# Shaping a minibinder for SlyX

The target is the SlyX protein from *Rhodovulum*.

Target sequence: MDRELTALETRLTRLGTEVEGLTRAIDRQAKEIAGFQRLVAGTLARSAARDRADAGSERQPAQVAR

Starting binder sequence: SNIENMSPEELKKEIDKAEKDFEEYKKELEKIQKALKALKDQFAEVVANGGSKEGLKAVAAGAEDLQKAIDALKAAVAS

Predicted starting complex, target first:
């Protein structure tokens, strides 16, 4: 049995496991980014709606949307 | 090219390359994670200061850039 070939096979198996772990971490991070994008988009939409209402009243109340 | 015809030396070279690429991908993920944390801090500060449209748009642009970066990283790892 060629010991070099066995060592290479061990490295390849270990690398496969590590790549699977990295892929899962990437997927989780992508979900976090997408959730954050939705949060920011919602906050921006509420701010824009407030500005349209304020433009009609000619007042500019300083409020954070909630 | 053909895995069945690879010498042990050619196989080692491919594994070395793959391990190096893996380490680079890990570093790219870490950069994205840090950038997201900073962007979340920026978002909290924009909201605390009144939620200006310009500030929120800047955060949204940053988030879009991170989405593109993570998608590119995912594609690179899958190849």
């Amino acid at each position: 049995m060629d010991r070099e070939l066995t060592a290479l096979e061990t490295r390849l198996t270990r690398l496969g496991t590590e790549v699977e772990g990295l892929t899962r971490a990437i997927d989780r991070q992508a979900k976090e980014i997408a959730g954050f994008q939705r949060l920011v988009a919602g906050t921006l939409a509420r701010s824009a709606a407030r500005d349209r209402a304020d433009a009609g009243s000619e007042r500019q109340p300083a409020q954070v949307a909630r | 090219s053909n895995i069945e015809n690879m010498s042990p030396e050619e196989l080692k070279k491919e594994i070395d390359k793959a391990e190096k690429d893996f380490e680079e991908y890990k570093k790219e993920l870490e950069k994205i994670q840090k950038a997201l944390k900073a962007l979340k801090d920026q978002f909290a500060e924009v909201v605390a200061n009144g939620g200006s449209k310009e500030g929120l748009k800047a955060v949204a642009a940053g988030a879009e850039d991170l989405q593109k970066a993570i998608d590119a990283l995912k594609a690179a790892v899958a190849s």

Every structure here, and every gain, loss or tie, is computed rather than measured.

## Trial 1: K12F and I70Y

Binder Lys12, in helix 1, touches target Leu8 near the like-charged Arg11. Binder Ile70, in helix 2, nestles among target Ile26, Gln29, Ala30 and Ile33. Do K12F and I70Y push predicted affinity up or down?

Far down, so the starting design remains the template, the best design so far. No reliable binding arrangement emerges. Tyrosine may be too bulky for the Ile70 site, but either substitution could be responsible.

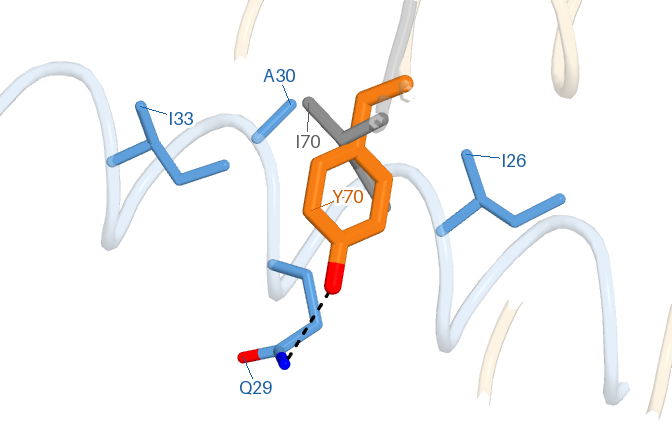
I70Y with target Ile26, Gln29, Ala30 and Ile33, showing the old side chain in gray, the new in orange and target residues in blue. In every panel, a dashed line is a polar contact in that particular model; the text follows the consensus of the predictions, so the two can differ.

## Trial 2: L36V

Binder Leu36, in helix 1, rests against target Ile33 and Phe36. Does L36V raise predicted binding?

It does, and it joins the template. The shorter valine keeps only Ile33, while binder Lys40 gains contact with target Glu32. A smaller side chain may let its neighbors settle differently.

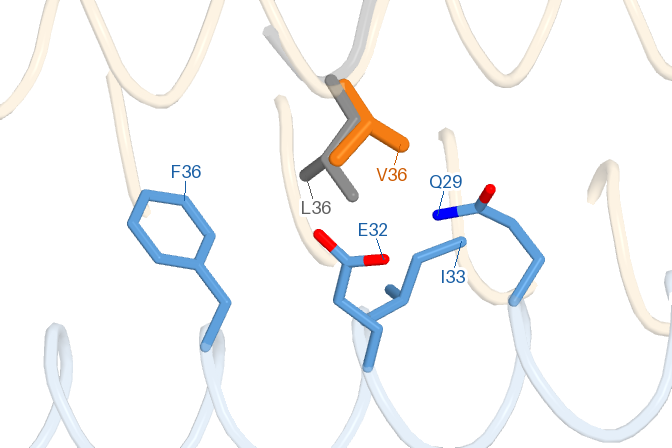
L36V with target Gln29, Glu32, Ile33 and Phe36.

## Trial 3: L39M and E64T

Binder Leu39, in helix 1, meets target Phe36, while binder Glu64, in helix 2, grazes target Gln37. Do L39M and E64T give the target a stronger predicted partner than the template?

No, an equivalent one, and neither is kept. Met39 still meets Phe36, and Thr64 hydrogen-bonds to Gln37, perhaps gaining little over bonding with water.

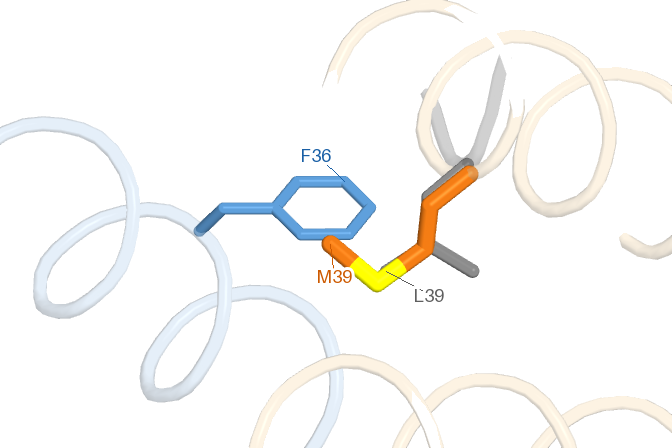
L39M with target Phe36.

## Trial 4: L11D and E64K

Binder Leu11, in helix 1, only brushes target Leu8, as binder Glu64 does target Gln37. What do L11D and E64K do to the modelled interaction?

Nothing notable, so the template stands. Asp11 makes no lasting contact, and Lys64 skims Gln37. Such marginal positions seem to tolerate a change of charge.

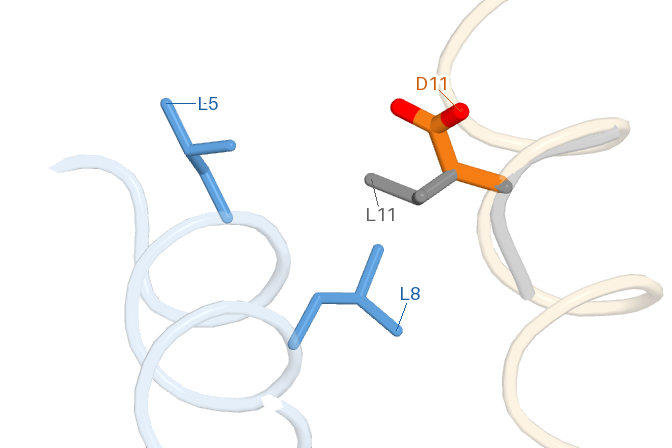
L11D with target Leu5 and Leu8.

## Trial 5: I15Y and E19W

In helix 1, binder Ile15 fits against target Leu8, Arg11 and Leu12, while binder Glu19 forms a salt bridge with Arg11 and touches target Leu15. Which way do I15Y and E19W move predicted affinity?

Sharply down, and both are discarded. Tyr15 trades target Leu8 for Leu15, and Trp19 lies against target Leu15 and Glu18. Arg11 loses its salt bridges to binder positions 16 and 19, and binder Leu66 leaves target Ile33. The large rings probably disrupt both fit and charge pairing.

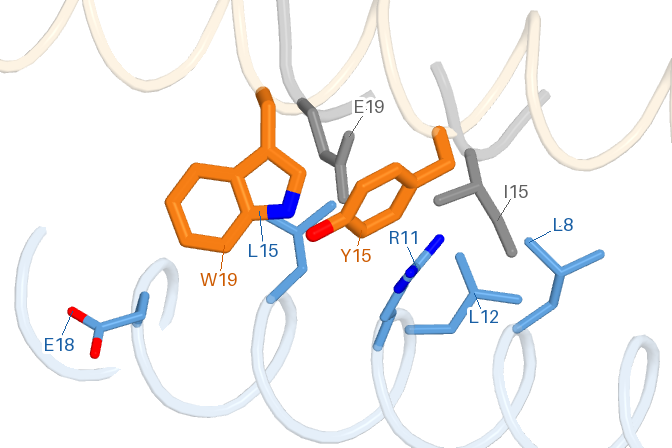
I15Y and E19W with target Leu8, Arg11, Leu12, Leu15 and Glu18.

## Trial 6: Y25H and Q67F

Binder Tyr25, in helix 1, scarcely reaches target Leu22, and binder Gln67, in helix 2, leans on target Ile33. Do Y25H and Q67F raise computed binding?

They do, and both enter the template. His25 stays peripheral, while Phe67 covers target Ile33 and Gln37. Binder Glu64 gains a hydrogen bond to Gln37, though binder Leu66 loses Ile33. The ring's broad nonpolar face is a plausible cause, but neither substitution is tested alone.

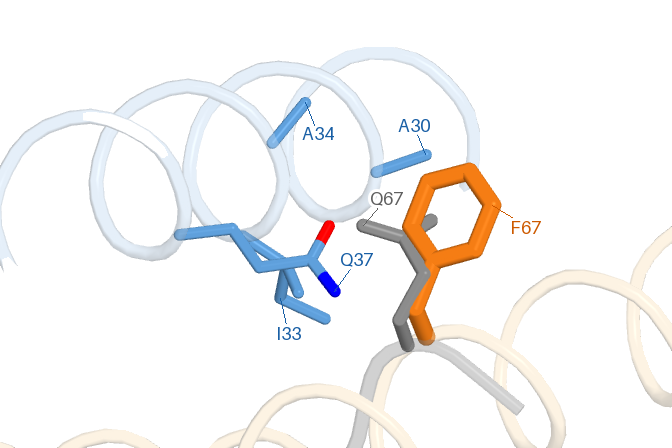
Q67F with target Ala30, Ile33, Ala34 and Gln37.

## Trial 7: E24K

Binder Glu24, in helix 1, has no persistent contact with the target. Is E24K expected to make a stronger partner?

No, a comparable one, leaving the template unchanged. Lys24 does not engage the target either, which probably explains why reversing the charge matters so little.

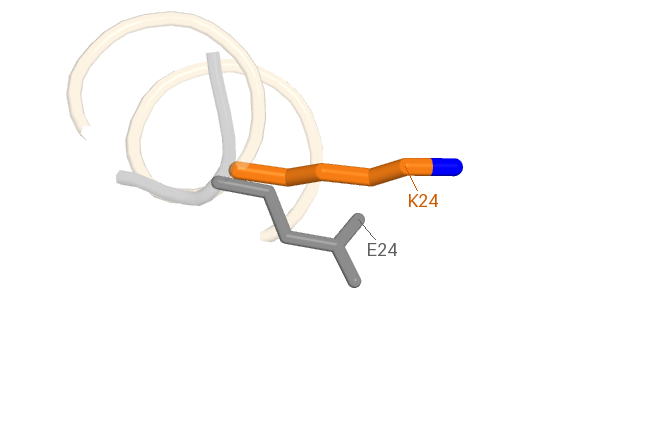
E24K, with no target residue close enough to draw.

## Trial 8: L29W and Q33T

In helix 1, binder Leu29 contacts target Leu22, Ala25, Ile26 and Gln29, and binder Gln33 also touches Gln29. How do L29W and Q33T affect the predicted interaction?

It holds steady, and the template stays. Trp29 keeps leucine's partners, and both new residues hydrogen-bond to Gln29. Binder Leu66 regains target Ile33, but binder Val36 loses it, and binder Ile70 loses target Ile26. Gains and losses may cancel.

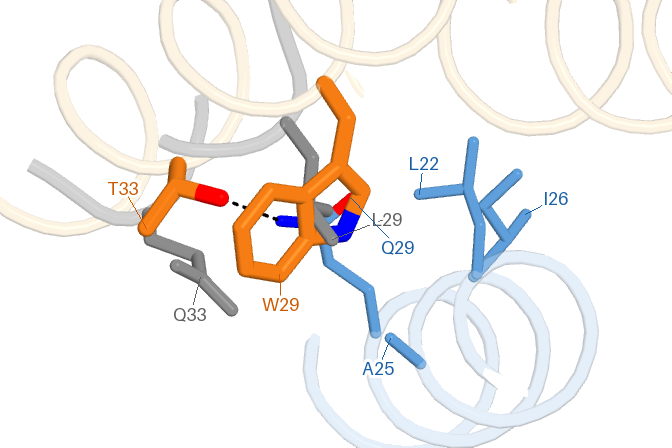
L29W and Q33T with target Leu22, Ala25, Ile26 and Gln29.

## Trial 9: K26Y and F67Y

Binder Lys26, in helix 1, grazes target Leu22, while binder Phe67 covers target Ile33 and Gln37. Do K26Y and F67Y send computed affinity up or down?

Neither direction, it seems, so they are set aside. Tyr26 remains marginal, Tyr67 meets target Ala30 and Ile33, and binder Val77 picks up Leu22. Either aromatic ring appears acceptable at position 67.

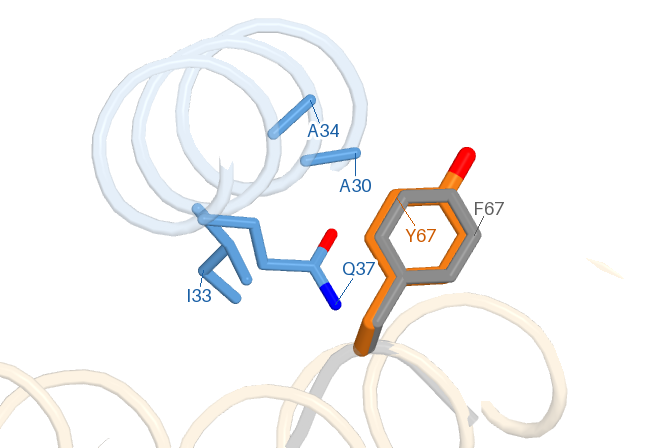
F67Y with target Ala30, Ile33, Ala34 and Gln37.

## Trial 10: V36L and K53I

Binder Val36 touches target Ile33. Binder Lys53, in helix 2, lies along target Leu44 and Ala48 and forms a salt bridge with target Asp51. Do V36L and K53I increase predicted binding?

They do, and both pass into the template. The restored Leu36 reaches target Glu32, Ile33 and Phe36. Ile53 gives up the salt bridge and sits against target Leu44, Ser47 and Ala48. Since valine beats leucine in trial 2, the gain may come from isoleucine suiting this largely nonpolar patch, though the pairing leaves that unproven.

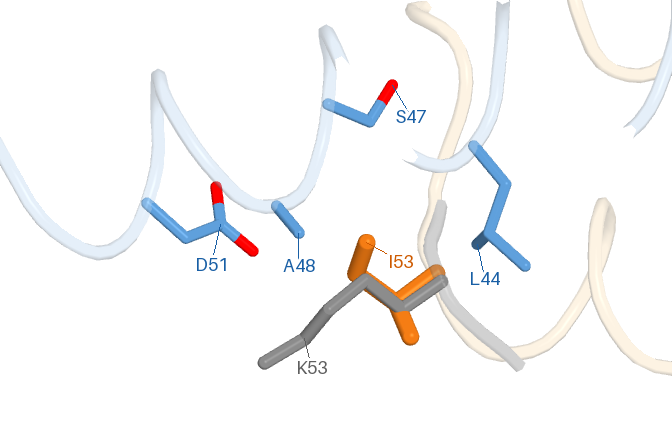
K53I with target Leu44, Ser47, Ala48 and Asp51.

## Trial 11: L39T

Binder Leu39 rests on target Phe36. Does L39T offer the target a stronger predicted partner?

No, a similar one, and leucine stays. Thr39 still touches Phe36, although binder Leu36 no longer does. Other binder residues surround that ring and may cushion the change.

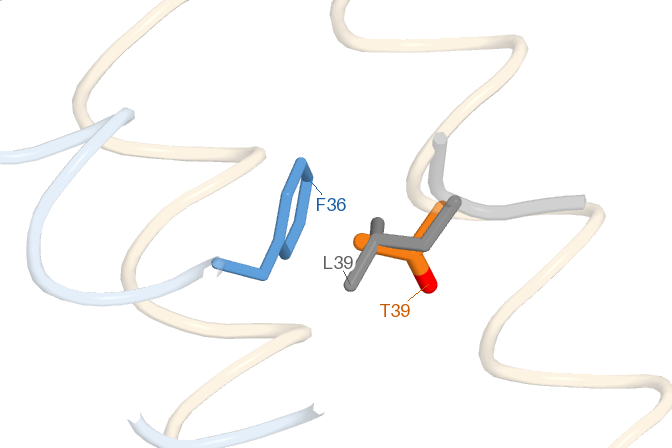
L39T with target Phe36.

## Trial 12: K12H and E19N

Binder Lys12 touches target Leu8 near Arg11, while binder Glu19 pairs with that arginine and contacts target Leu15. What do K12H and E19N do to the computed interaction?

They loosen it greatly and are dropped. His12 now brushes target Leu44, and Asn19 target Ile33 and Gln37, far from their former partners. Binder Ile15, Phe22 and Gln33 lose their respective links to target Leu8, Leu15 and Gln29. Removing the salt bridge may unseat the binder, though losing Lys12 could also matter.

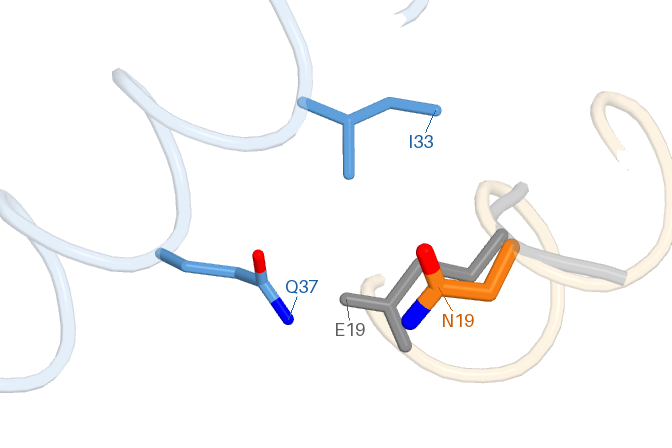
E19N with target Ile33 and Gln37, the old binder overlaid on the new pose.

## Trial 13: L29M

Binder Leu29 sits among target Leu22, Ala25, Ile26 and Gln29. Does L29M shift predicted affinity up or down?

Neither, apparently, so the template is retained. Flexible, nonpolar methionine keeps the same partners, which may be enough even though binder Gln33 loses target Gln29 and binder Leu36 loses target Phe36.

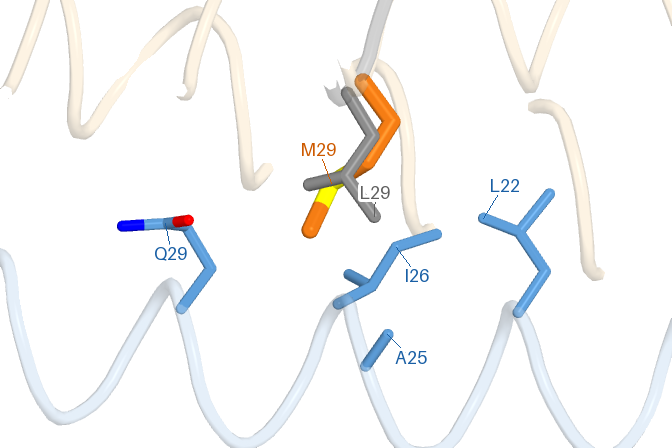
L29M with target Leu22, Ala25, Ile26 and Gln29.

## Trial 14: E64D

Binder Glu64 hydrogen-bonds to target Gln37. Does E64D raise modelled binding?

It doesn't; the prediction is flat, and glutamate stays. Asp64 keeps the bond and the charge, so the shorter reach seems unimportant.

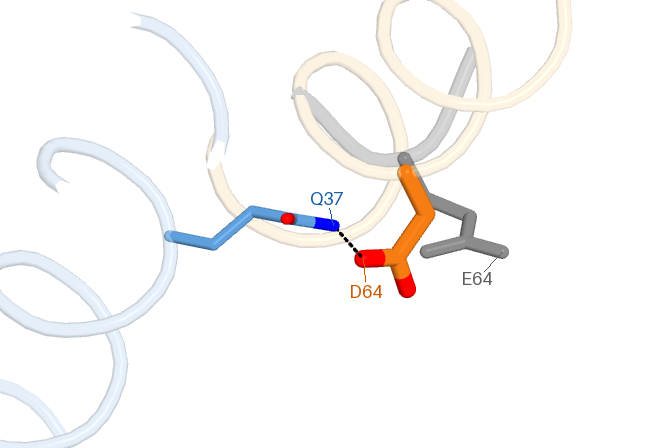
E64D with target Gln37.

## Trial 15: I15K and I53L

Binder Ile15 contacts target Leu8, Arg11 and Leu12, while binder Ile53 contacts target Leu44, Ser47 and Ala48. Do I15K and I53L yield a stronger predicted partner?

No, a much weaker one, and neither is adopted. The binder docks differently, with Lys15 against target Phe36 and Gln37 and Leu53 lacking any stable contact. A positive charge probably fits poorly between leucines and beside Arg11, although I53L may contribute.

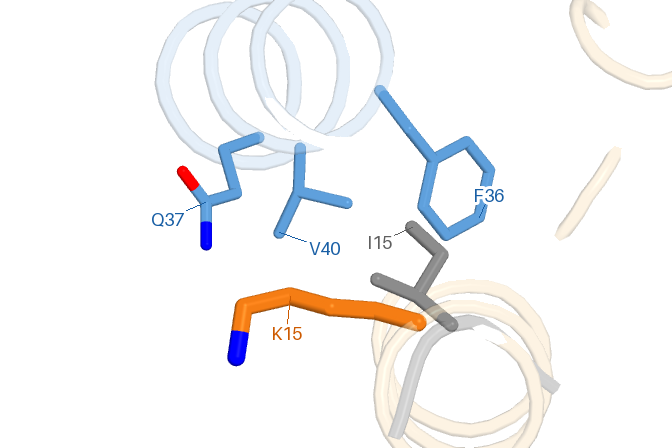
I15K with target Phe36, Gln37 and Val40, the old binder overlaid on the new pose.

## Trial 16: L39M

Binder Leu39 lies against target Phe36. What does L39M, this time alone, do to the predicted interaction?

Nothing notable, and the template holds. Met39 keeps Phe36, and binder Pro8 gains contact with target Leu5. Position 39 seems undemanding, as leucine, methionine and threonine fare alike.

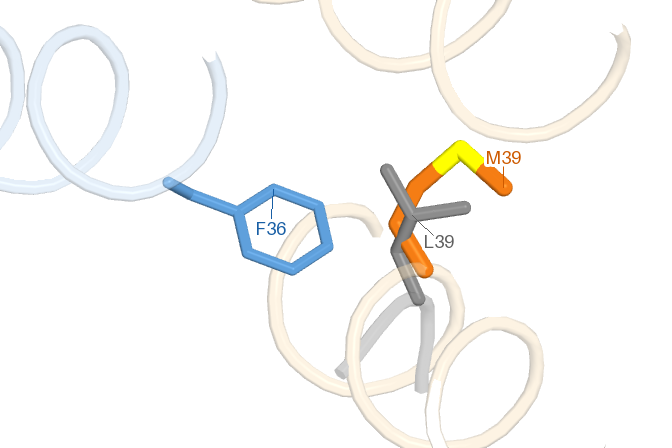
L39M beside target Phe36.

## What the target wants

The best design comes from trial 10 and is predicted to bind far better than the start. It carries Y25H, K53I and Q67F, with position 36 back to leucine.

Final binder sequence: SNIENMSPEELKKEIDKAEKDFEEHKKELEKIQKALKALKDQFAEVVANGGSIEGLKAVAAGAEDLFKAIDALKAAVAS

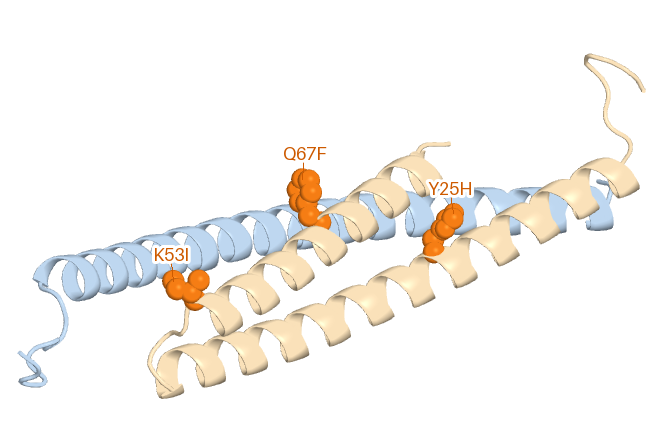
The final complex, with the target pale blue, the binder pale orange and side chains that differ from the start as orange spheres.

The predictions favor a long nonpolar face spanning both binder helices. Binder Ile15, Phe22, Leu29, Phe43 and Ile70 follow the target's helical stripe from Leu8 to Thr43, though Phe22 and Phe43 are never varied. Improved designs place an aromatic ring at binder position 67, against target Ile33, and isoleucine at 53, against target Leu44. Binder position 36 takes leucine or valine, while 24, 29, 39 and 64 tolerate the alternatives tried without gain.

The predictions also favor keeping binder Asp16 and Glu19 acidic, opposite target Arg11. They argue against bulky or positive residues at binder position 15, removing the charge at 19, replacing Lys12 and putting a large ring at 70, although each of these warnings rests on paired substitutions.